Editing a nanobody against a glutaredoxin domain from Heyndrickxia oleronia

The surface in question lies on a glutaredoxin domain-containing protein from Heyndrickxia oleronia, where parts of two helices and the neighbouring loops present a mixture of charged, polar and nonpolar side chains. The binder is a 122-residue nanobody. Every structure and binding outcome here is a computed prediction, and none has been measured.

Target sequence: MKITVYSSDTCPHCVSLKKWLKNNQIDYIEKNVKKAKFAEELQNKGIKVIPYMTIEDENTKEVDSFVGFNPKILAERLL

Starting nanobody: QVQLQESGGGLVQAGGSLRLSCAASGNLRGLLGMGWYRQAPGKERELVAGIDTDGETDYADSVKGRFTISRDNAKNTVYLQMNSLKPEDTAVYYCAVNLFPDEGGFVLERYWGQGTQVTVSS

A model of the two together, with the target as the first chain:
């Protein structure tokens, strides 16, 4: 399972999401949108809202995506 | 509103140098970073170089070692020093800024300049 989070340091929902993931011992790759390359990745996907999180199944290559921070939905999916 | 004013484009022979400037003005609350992009005729616009508010830089592989992005924090101005120019560098160069202006919101904003033409002749 590969988890990626597009975020910024100043976005309150981004801070809450990253804290929730850390508290639940869930590893993730952060793509901070202060870097132009990661902002461009979101632009190419048509995504203008952060945090944006993807969960990729490494065997099937299926990808789920989530916008914002909803801990109940994330707990049902990841815990 | 944010306005971007680019300057420094022009015609130059291969092997030459140009320095682009981009002055940002208006409401820059929530600024994340600035960057230079280019678009050649018939091609998609590509990131050339970016610089964030911490001064960290990123470059396209095709320009590493030849182009340098820098920023004057006092003037909200970003520069692109382009050395050892090649005909393949011919494009319209665009400055862009990325903002997260609403601390309680969720929306990234991006503003673009009008572009400046760089033409490199052989």
């Amino acid at each position: 399972m590969k988890i990626t989070v597009y975020s910024s340091d100043t976005c309150p929902h981004c801070v809450s999401l990253k804290k929730w993931l850390k508290n639940n011992q869930i590893d993730y790759i952060e793509k901070n949108v202060k870097k132009a390359k990661f902002a461009e990745e979101l632009q190419n996907k048509g995504i203008k809202v952060i945090p944006y999180m993807t969960i990729e199944d490494e065997n099937t290559k299926e990808v789920d995506s989530f916008v914002g921070f909803n801990p109940k939905i994330l707990a049902e999916r990841l815990l | 509103q944010v306005q971007l004013q680019e300057s420094g484009g022009g015609l130059v022979q291969a092997g030459g140098s140009l320095r682009l400037s981009c002055a940002a003005s208006g409401n820059l609350r929530g600024l994340l970073g600035m960057g230079w992009y280019r678009q050649a005729p018939g091609k998609e616009r590509e990131l050339v170089a970016g610089i964030d508010t911490d001064g960290e830089t990123d470059y396209a592989d095709s320009v590493k070692g030849r182009f340098t992005i820098s920023r004057d924090n006092a003037k909200n101005t970003v520069y692109l020093q382009m050395n050892s120019l090649k005909p393949e560098d011919t494009a319209v160069y665009y400055c862009a800024v990325n903002l997260f202006p609403d601390e309680g919101g969720f929306v990234l904003e991006r503003y673009w300049g009008q572009g400046t033409q760089v033409t490199v002749s052989s």

Residues are numbered sequentially along each chain, without an antibody numbering scheme. Each mutant is made from the best design so far, called the parent sequence, and compared with it. Edits are always in the binder.

We begin with Asp58→Glu in CDR2. The starting nanobody cannot be placed reliably on the target, so Asp58 has no known partners. The mutant's predicted hold is about as firm as that of the parent sequence, which stays in place. Its position is still uncertain, and the longer acidic side chain makes no evident difference in this setting.

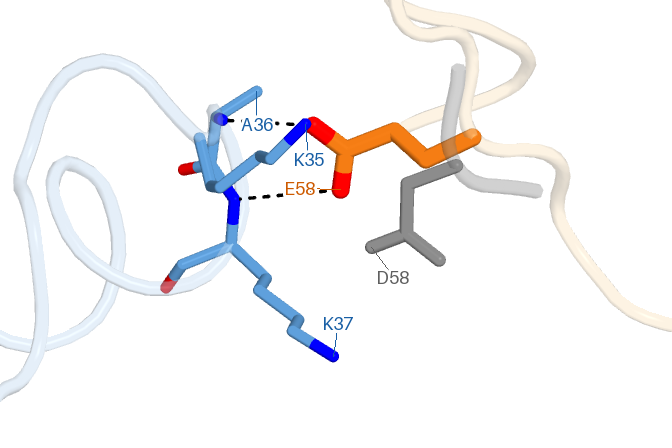
Asp58→Glu near target Lys35, Ala36 and Lys37, with the old side chain gray, the new one orange and target residues blue. In every panel, a dashed line is a polar contact in that particular model; a bond that most other predictions lack is treated as absent in the text.

The binder is next altered by Asp52→Asn, at another CDR2 position with no assignable contacts. Its predicted grip loosens. The amide keeps the size of aspartate but drops its charge, which may matter, although there is no dependable model of the complex to show how.

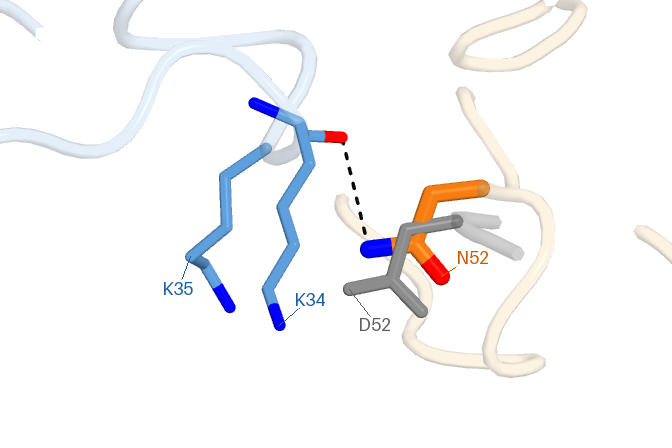
Asp52→Asn with target Lys34 and Lys35.

Leu108→Arg puts a long, positive side chain in CDR3, replacing a leucine whose partners are likewise unknown. Predicted recognition is poorer than in the parent sequence. The binding mode remains unresolved, so contacts cannot explain the loss.

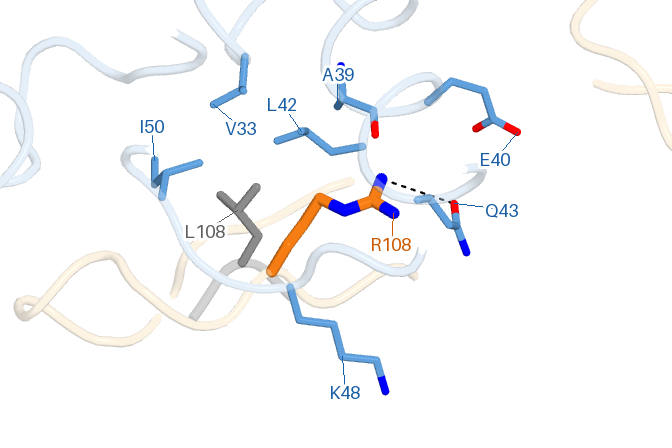
Leu108→Arg amid target Val33, Ala39, Glu40, Leu42, Gln43, Lys48 and Ile50.

Asp52→His tries a largely neutral ring in place of the same aspartate. This mutant is expected to lose affinity, and it too finds no definite position. Both replacements at 52 remove a negative charge, a hint that the charge is useful.

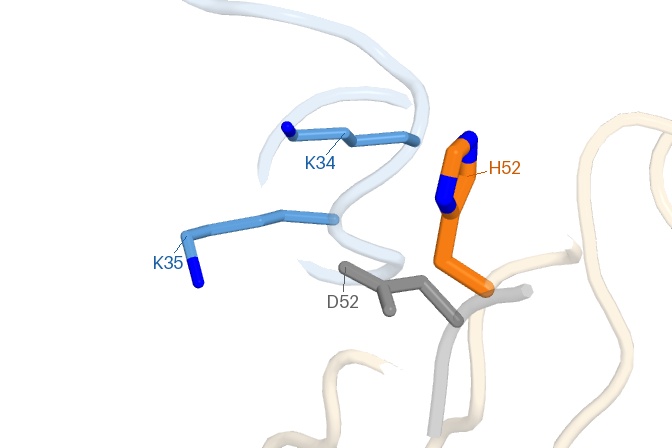
Asp52→His with target Lys34 and Lys35.

Gly33→Asn adds a side chain in CDR1, where the glycine has no established contacts. The mutant is predicted to be a far stronger binder and becomes the parent sequence. The nanobody now settles into a defined position, with Asn33 hydrogen bonding to the backbone of target Val33 and Lys34 and resting against Lys34 and Ala36. A small amide can pair with exposed backbone in a way that glycine, lacking a side chain, cannot, and this probably anchors the complex.

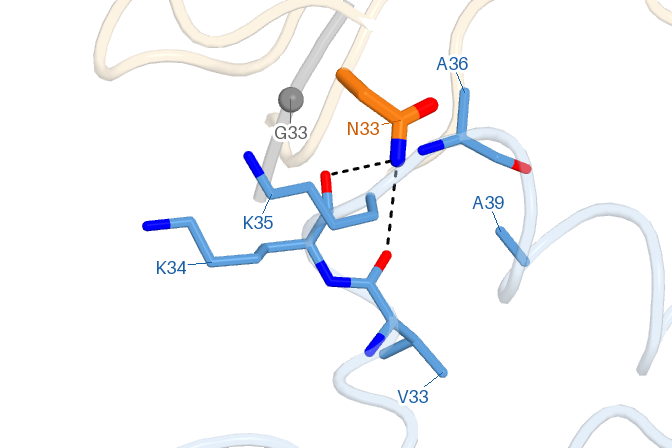
Gly33→Asn beside target Val33, Lys34, Lys35, Ala36 and Ala39.

Glu56→Leu replaces a CDR2 acid that only grazes target Lys35. The edit is predicted to lower affinity. Leu56 makes no lasting contact, and the binder also loses the salt bridge from Asp52 to Lys35 and the contact of Phe100 with target Ser8. Even a loosely engaged acid may help to hold the loop beside a lysine.

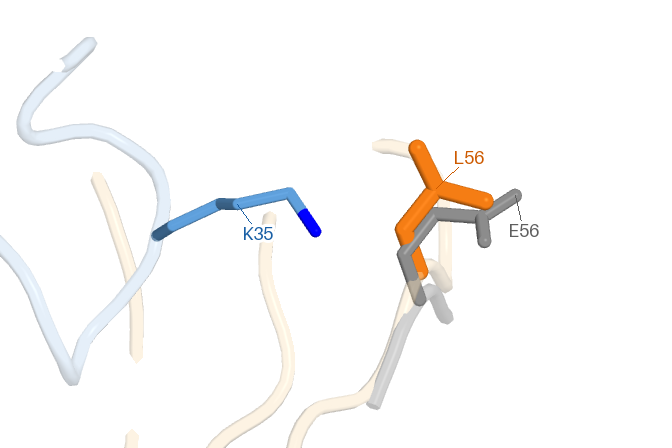
Glu56→Leu with target Lys35.

Asn33→Ile exchanges the amide bonded to the target's Val33 and Lys34 backbone for a branched hydrocarbon. The modelled hold is far looser than that of the parent sequence. Ile33 still lies against Lys34 and Ala36, but the hydrogen bonds are gone. So are the salt bridges from binder Asp52 and Asp54 to the target's lysines, and the contact of binder Asn98 with Ala39. Filling the space is apparently insufficient, and the hydrogen bonds seem to position the neighbours too.

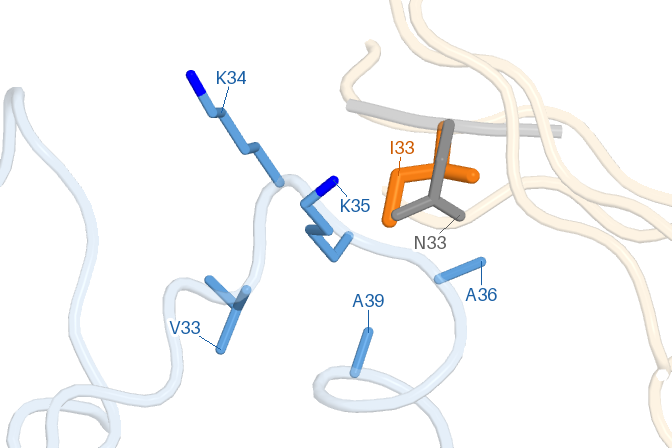
Asn33→Ile beside target Val33, Lys34, Lys35, Ala36 and Ala39.

Asn33→Leu/Phe100→Tyr changes that asparagine together with a CDR3 ring that touches target Ser8, Val33 and Ile50. The predicted grip weakens greatly. Leu33 reaches only Ala36, and Tyr100 has no persistent partner. Binder Tyr37, Phe106 and Leu108 gain contacts with target Glu40, His13 and Ile50, respectively, while Leu47 and Asp58 leave Lys37 and Asn98 leaves Ala39. The missing amide could account for the loss, but the two edits cannot be separated.

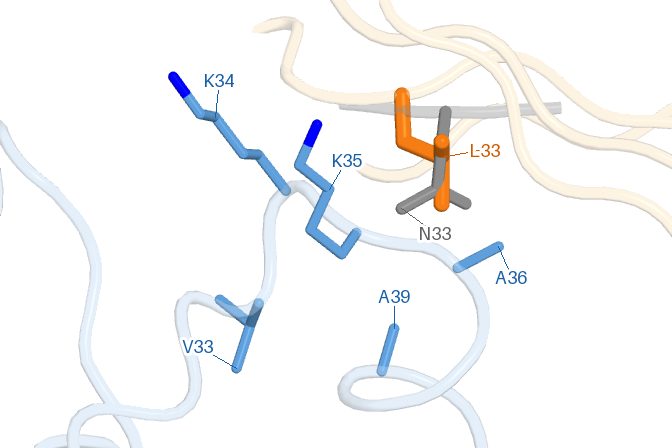
Asn33→Leu beside target Val33, Lys34, Lys35, Ala36 and Ala39.

Asp52→Gln revisits a residue that now leans on target Lys34 and forms a salt bridge with Lys35. Recognition is predicted to be poorer than in the parent sequence. Gln52 keeps the Lys34 contact but cannot make the salt bridge. Binder Leu32 and Asp54 also let go of Lys34, and Asp58 of Lys37. Together with the asparagine and histidine results, this suggests that position 52 needs its negative charge.

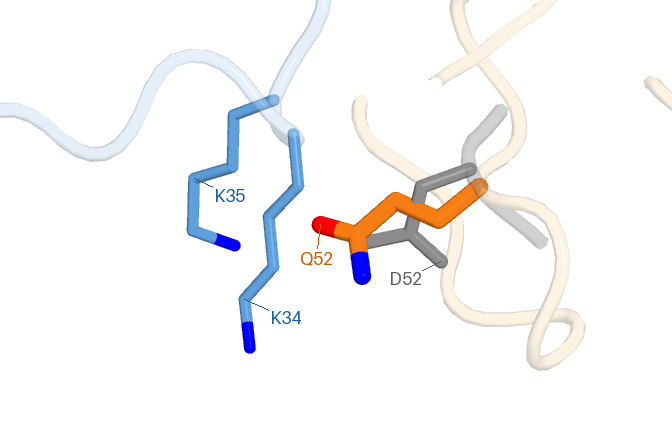
Asp52→Gln with target Lys34 and Lys35.

Asn33→Phe/Asp52→Thr replaces both the amide that binds the target backbone and the acid paired with Lys35. The mutant is expected to lose much of its affinity, and it can no longer be placed with confidence. Either edit could be responsible, since each removes a polar interaction, and the large ring may also crowd the site.

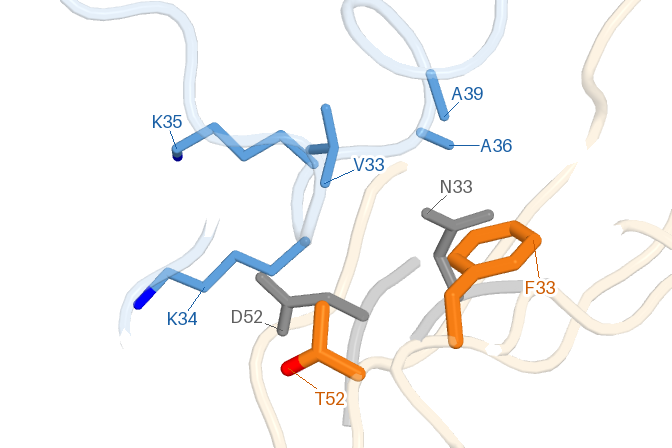
Asn33→Phe/Asp52→Thr near target Val33, Lys34, Lys35, Ala36 and Ala39.

In Asp58→Glu/Phe100→Leu, the outgoing aspartate touches target Lys37, and the phenylalanine touches Ser8, Val33 and Ile50. The mutant is modelled as a stronger binder and becomes the parent sequence with both edits. Glu58 lies along Lys35, Ala36 and Lys37 and hydrogen bonds to the backbone of the latter two. Leu100 keeps only Ile50, while binder Phe106 gains a contact with Ile50 and Leu108 one with Leu42. Glutamate's extra reach may pay off once the nanobody is anchored, and the smaller leucine may let CDR3 settle. Neither edit is tested alone on this background, so the credit belongs to the pair.

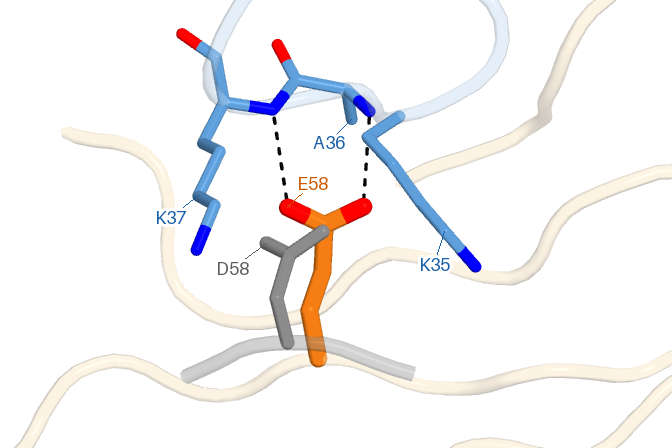
Asp58→Glu with target Lys35, Ala36 and Lys37.

Leu32→Asp/Asp52→Gln alters a CDR1 leucine nestled against target Val33 and Lys34, along with the acid that bridges to Lys35. The combination is predicted to lower affinity sharply, and the defined binding mode disappears. Gln52 was already unfavourable alone, and the new acid at 32 does not compensate, perhaps because it removes a nonpolar contact.

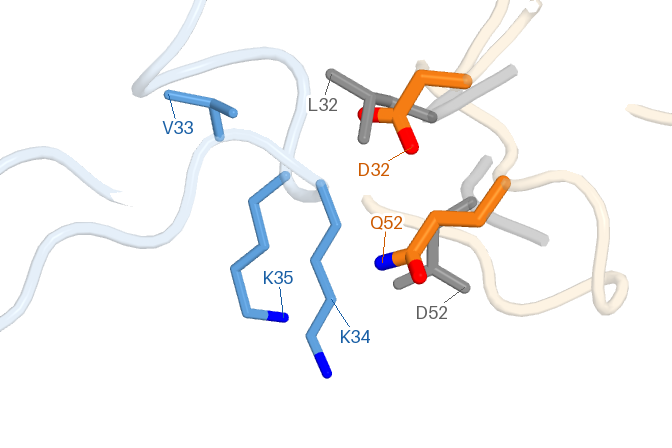
Leu32→Asp/Asp52→Gln near target Val33, Lys34 and Lys35.

Leu32→Trp changes only the leucine on target Val33 and Lys34, keeping it hydrophobic but enlarging it. The computed hold is far looser than that of the parent sequence, with no reliable placement. The indole is probably too bulky for this spot.

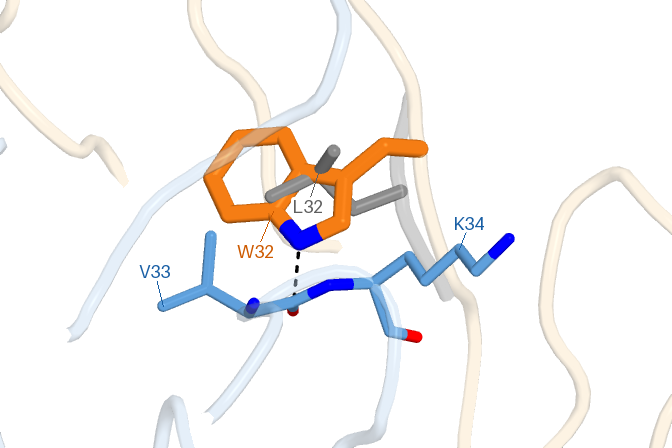
Leu32→Trp with target Val33 and Lys34.

Leu32→Ser puts a small polar residue at that same contact with Val33 and Lys34. The predicted grip slackens greatly. Ser32 hydrogen bonds to the backbone of target Val33, but the leucine's packing is lost, as is the contact of binder Asn98 with Ala39. A new hydrogen bond seems a poor trade here for a well-fitted nonpolar side chain.

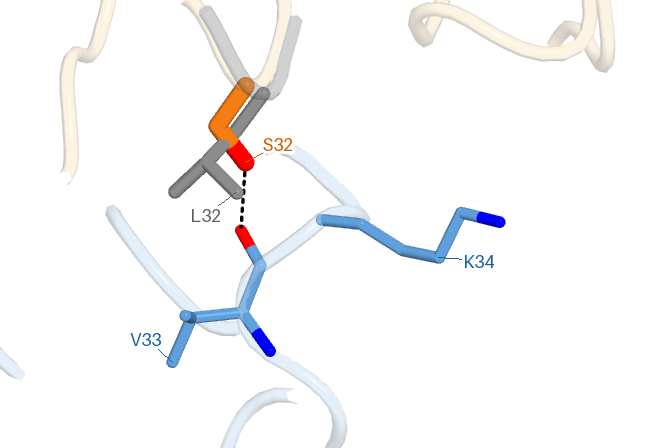
Leu32→Ser with target Val33 and Lys34.

Leu32→Pro/Leu100→Met replaces two leucines, one on target Val33 and Lys34 and the other on Ile50. Predicted recognition is far poorer than in the parent sequence, and the nanobody's position becomes uncertain. Proline shortens the side chain and constrains the backbone, so harm at 32 would fit the other results there, but methionine's share is unknown.

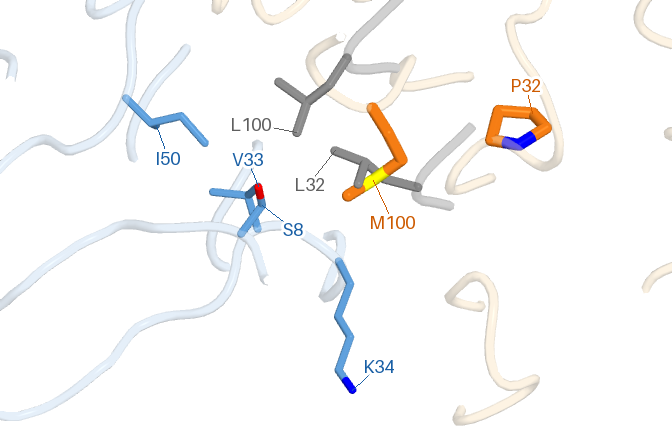
Leu32→Pro/Leu100→Met near target Ser8, Val33, Lys34 and Ile50.

Phe106→Tyr adds a hydroxyl to a CDR3 residue that rests on target Ile50 and shares a backbone-to-backbone hydrogen bond with it. The mutant is expected to gain affinity and becomes the parent sequence. The backbone bond survives, while the side chain now lies against target Cys11, Pro12 and His13 instead of Ile50. The more polar ring may suit this partly polar patch, although no hydrogen bond from the hydroxyl is seen.

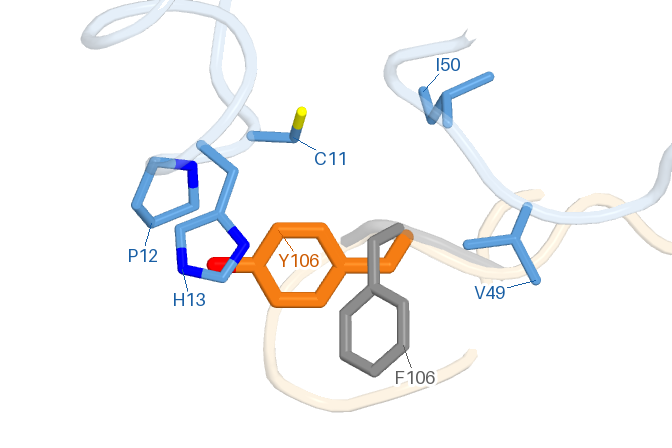
Phe106→Tyr among target Cys11, Pro12, His13, Val49 and Ile50.

Asn98→Leu swaps a CDR3 amide that touches target Ala39 for a hydrocarbon of similar size. The mutant is predicted to be a weaker binder than the parent sequence. Leu98 only brushes Val33 and Ala39. Binder Tyr106, Leu108 and Arg110 gain contacts with target Val49, Ile50 and Gln43, respectively, but Leu32 leaves Val33 and Lys34, and Glu56 loses the salt bridge it has by now formed with Lys35. The nanobody seems to shift toward its CDR3 contacts at the expense of the other loops.

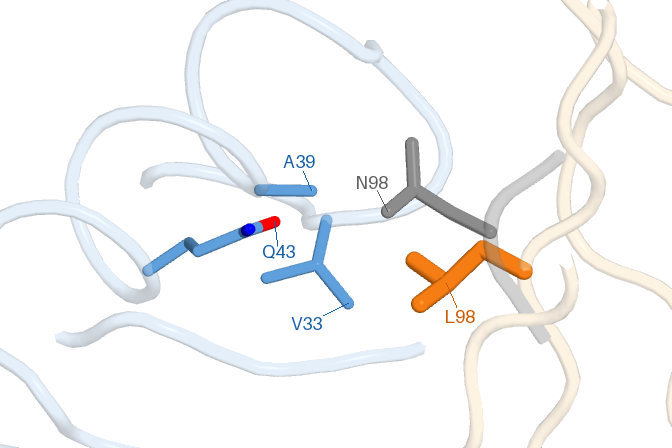
Asn98→Leu with target Val33, Ala39 and Gln43.

Arg29→Asp reverses the charge of a CDR1 residue that has no consistent contact with the target. The edit is computed to lower affinity, so the parent sequence stands. Asp29 also stays clear of the target, and direct contacts do not explain the result.

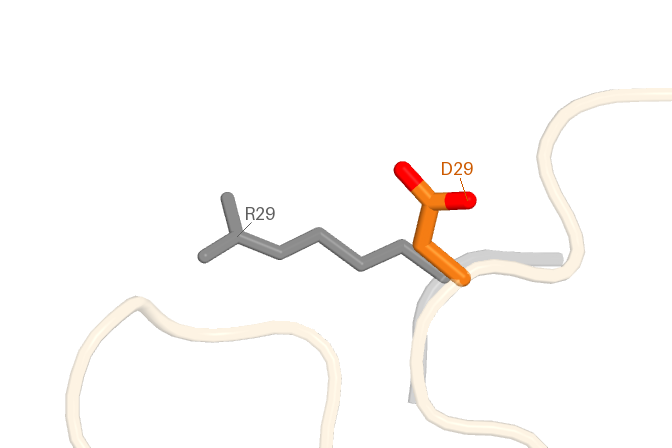
Arg29→Asp, with no target residue close enough to be drawn.

The best design overall carries Gly33→Asn/Asp58→Glu/Phe100→Leu/Phe106→Tyr. It is predicted to bind far better than the starting nanobody, through a confidently modelled interface.

Final nanobody: QVQLQESGGGLVQAGGSLRLSCAASGNLRGLLNMGWYRQAPGKERELVAGIDTDGETEYADSVKGRFTISRDNAKNTVYLQMNSLKPEDTAVYYCAVNLLPDEGGYVLERYWGQGTQVTVSS

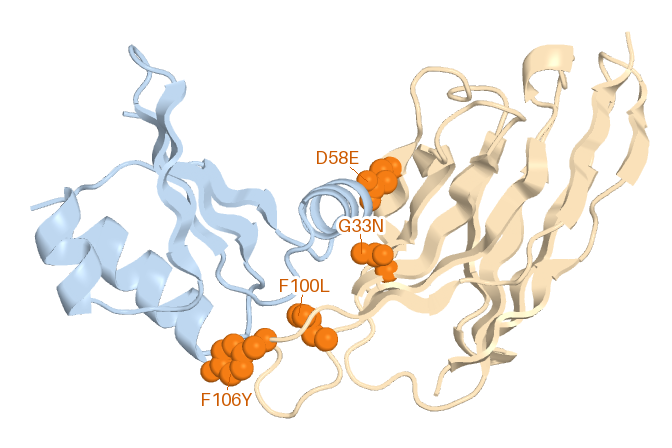
The whole final complex, with the target pale blue, the binder pale orange and the side chains that differ from the start as orange spheres.

The predictions favor a binder that grips the target's stretch from Val33 to Lys37. Binder position 33 wants a small amide that hydrogen bonds to the target backbone, and position 32 wants leucine, since both larger and smaller replacements fare badly. Acids at 52, 54 and 56 pair with target Lys34 and Lys35. Glu58, adopted together with Leu100, reaches the backbone of Ala36 and Lys37, with framework Leu47 alongside.

In CDR3, the predictions favor asparagine over leucine at 98, against target Ala39, and tyrosine over phenylalanine at 106, against Cys11, Pro12 and His13. Leu100 covers target Ile50, Leu108 lies among Ala39, Leu42, Gln43 and Lys48, and Arg110 forms a salt bridge with Glu40. The backbones of Tyr106 and Leu108 also hydrogen bond to those of target Ile50 and Lys48. The changes to avoid, on this computed evidence, are hydrophobic residues at 33, resizing the side chain at 32, neutralizing 52 or 56, and placing arginine at 108 or aspartate at 29.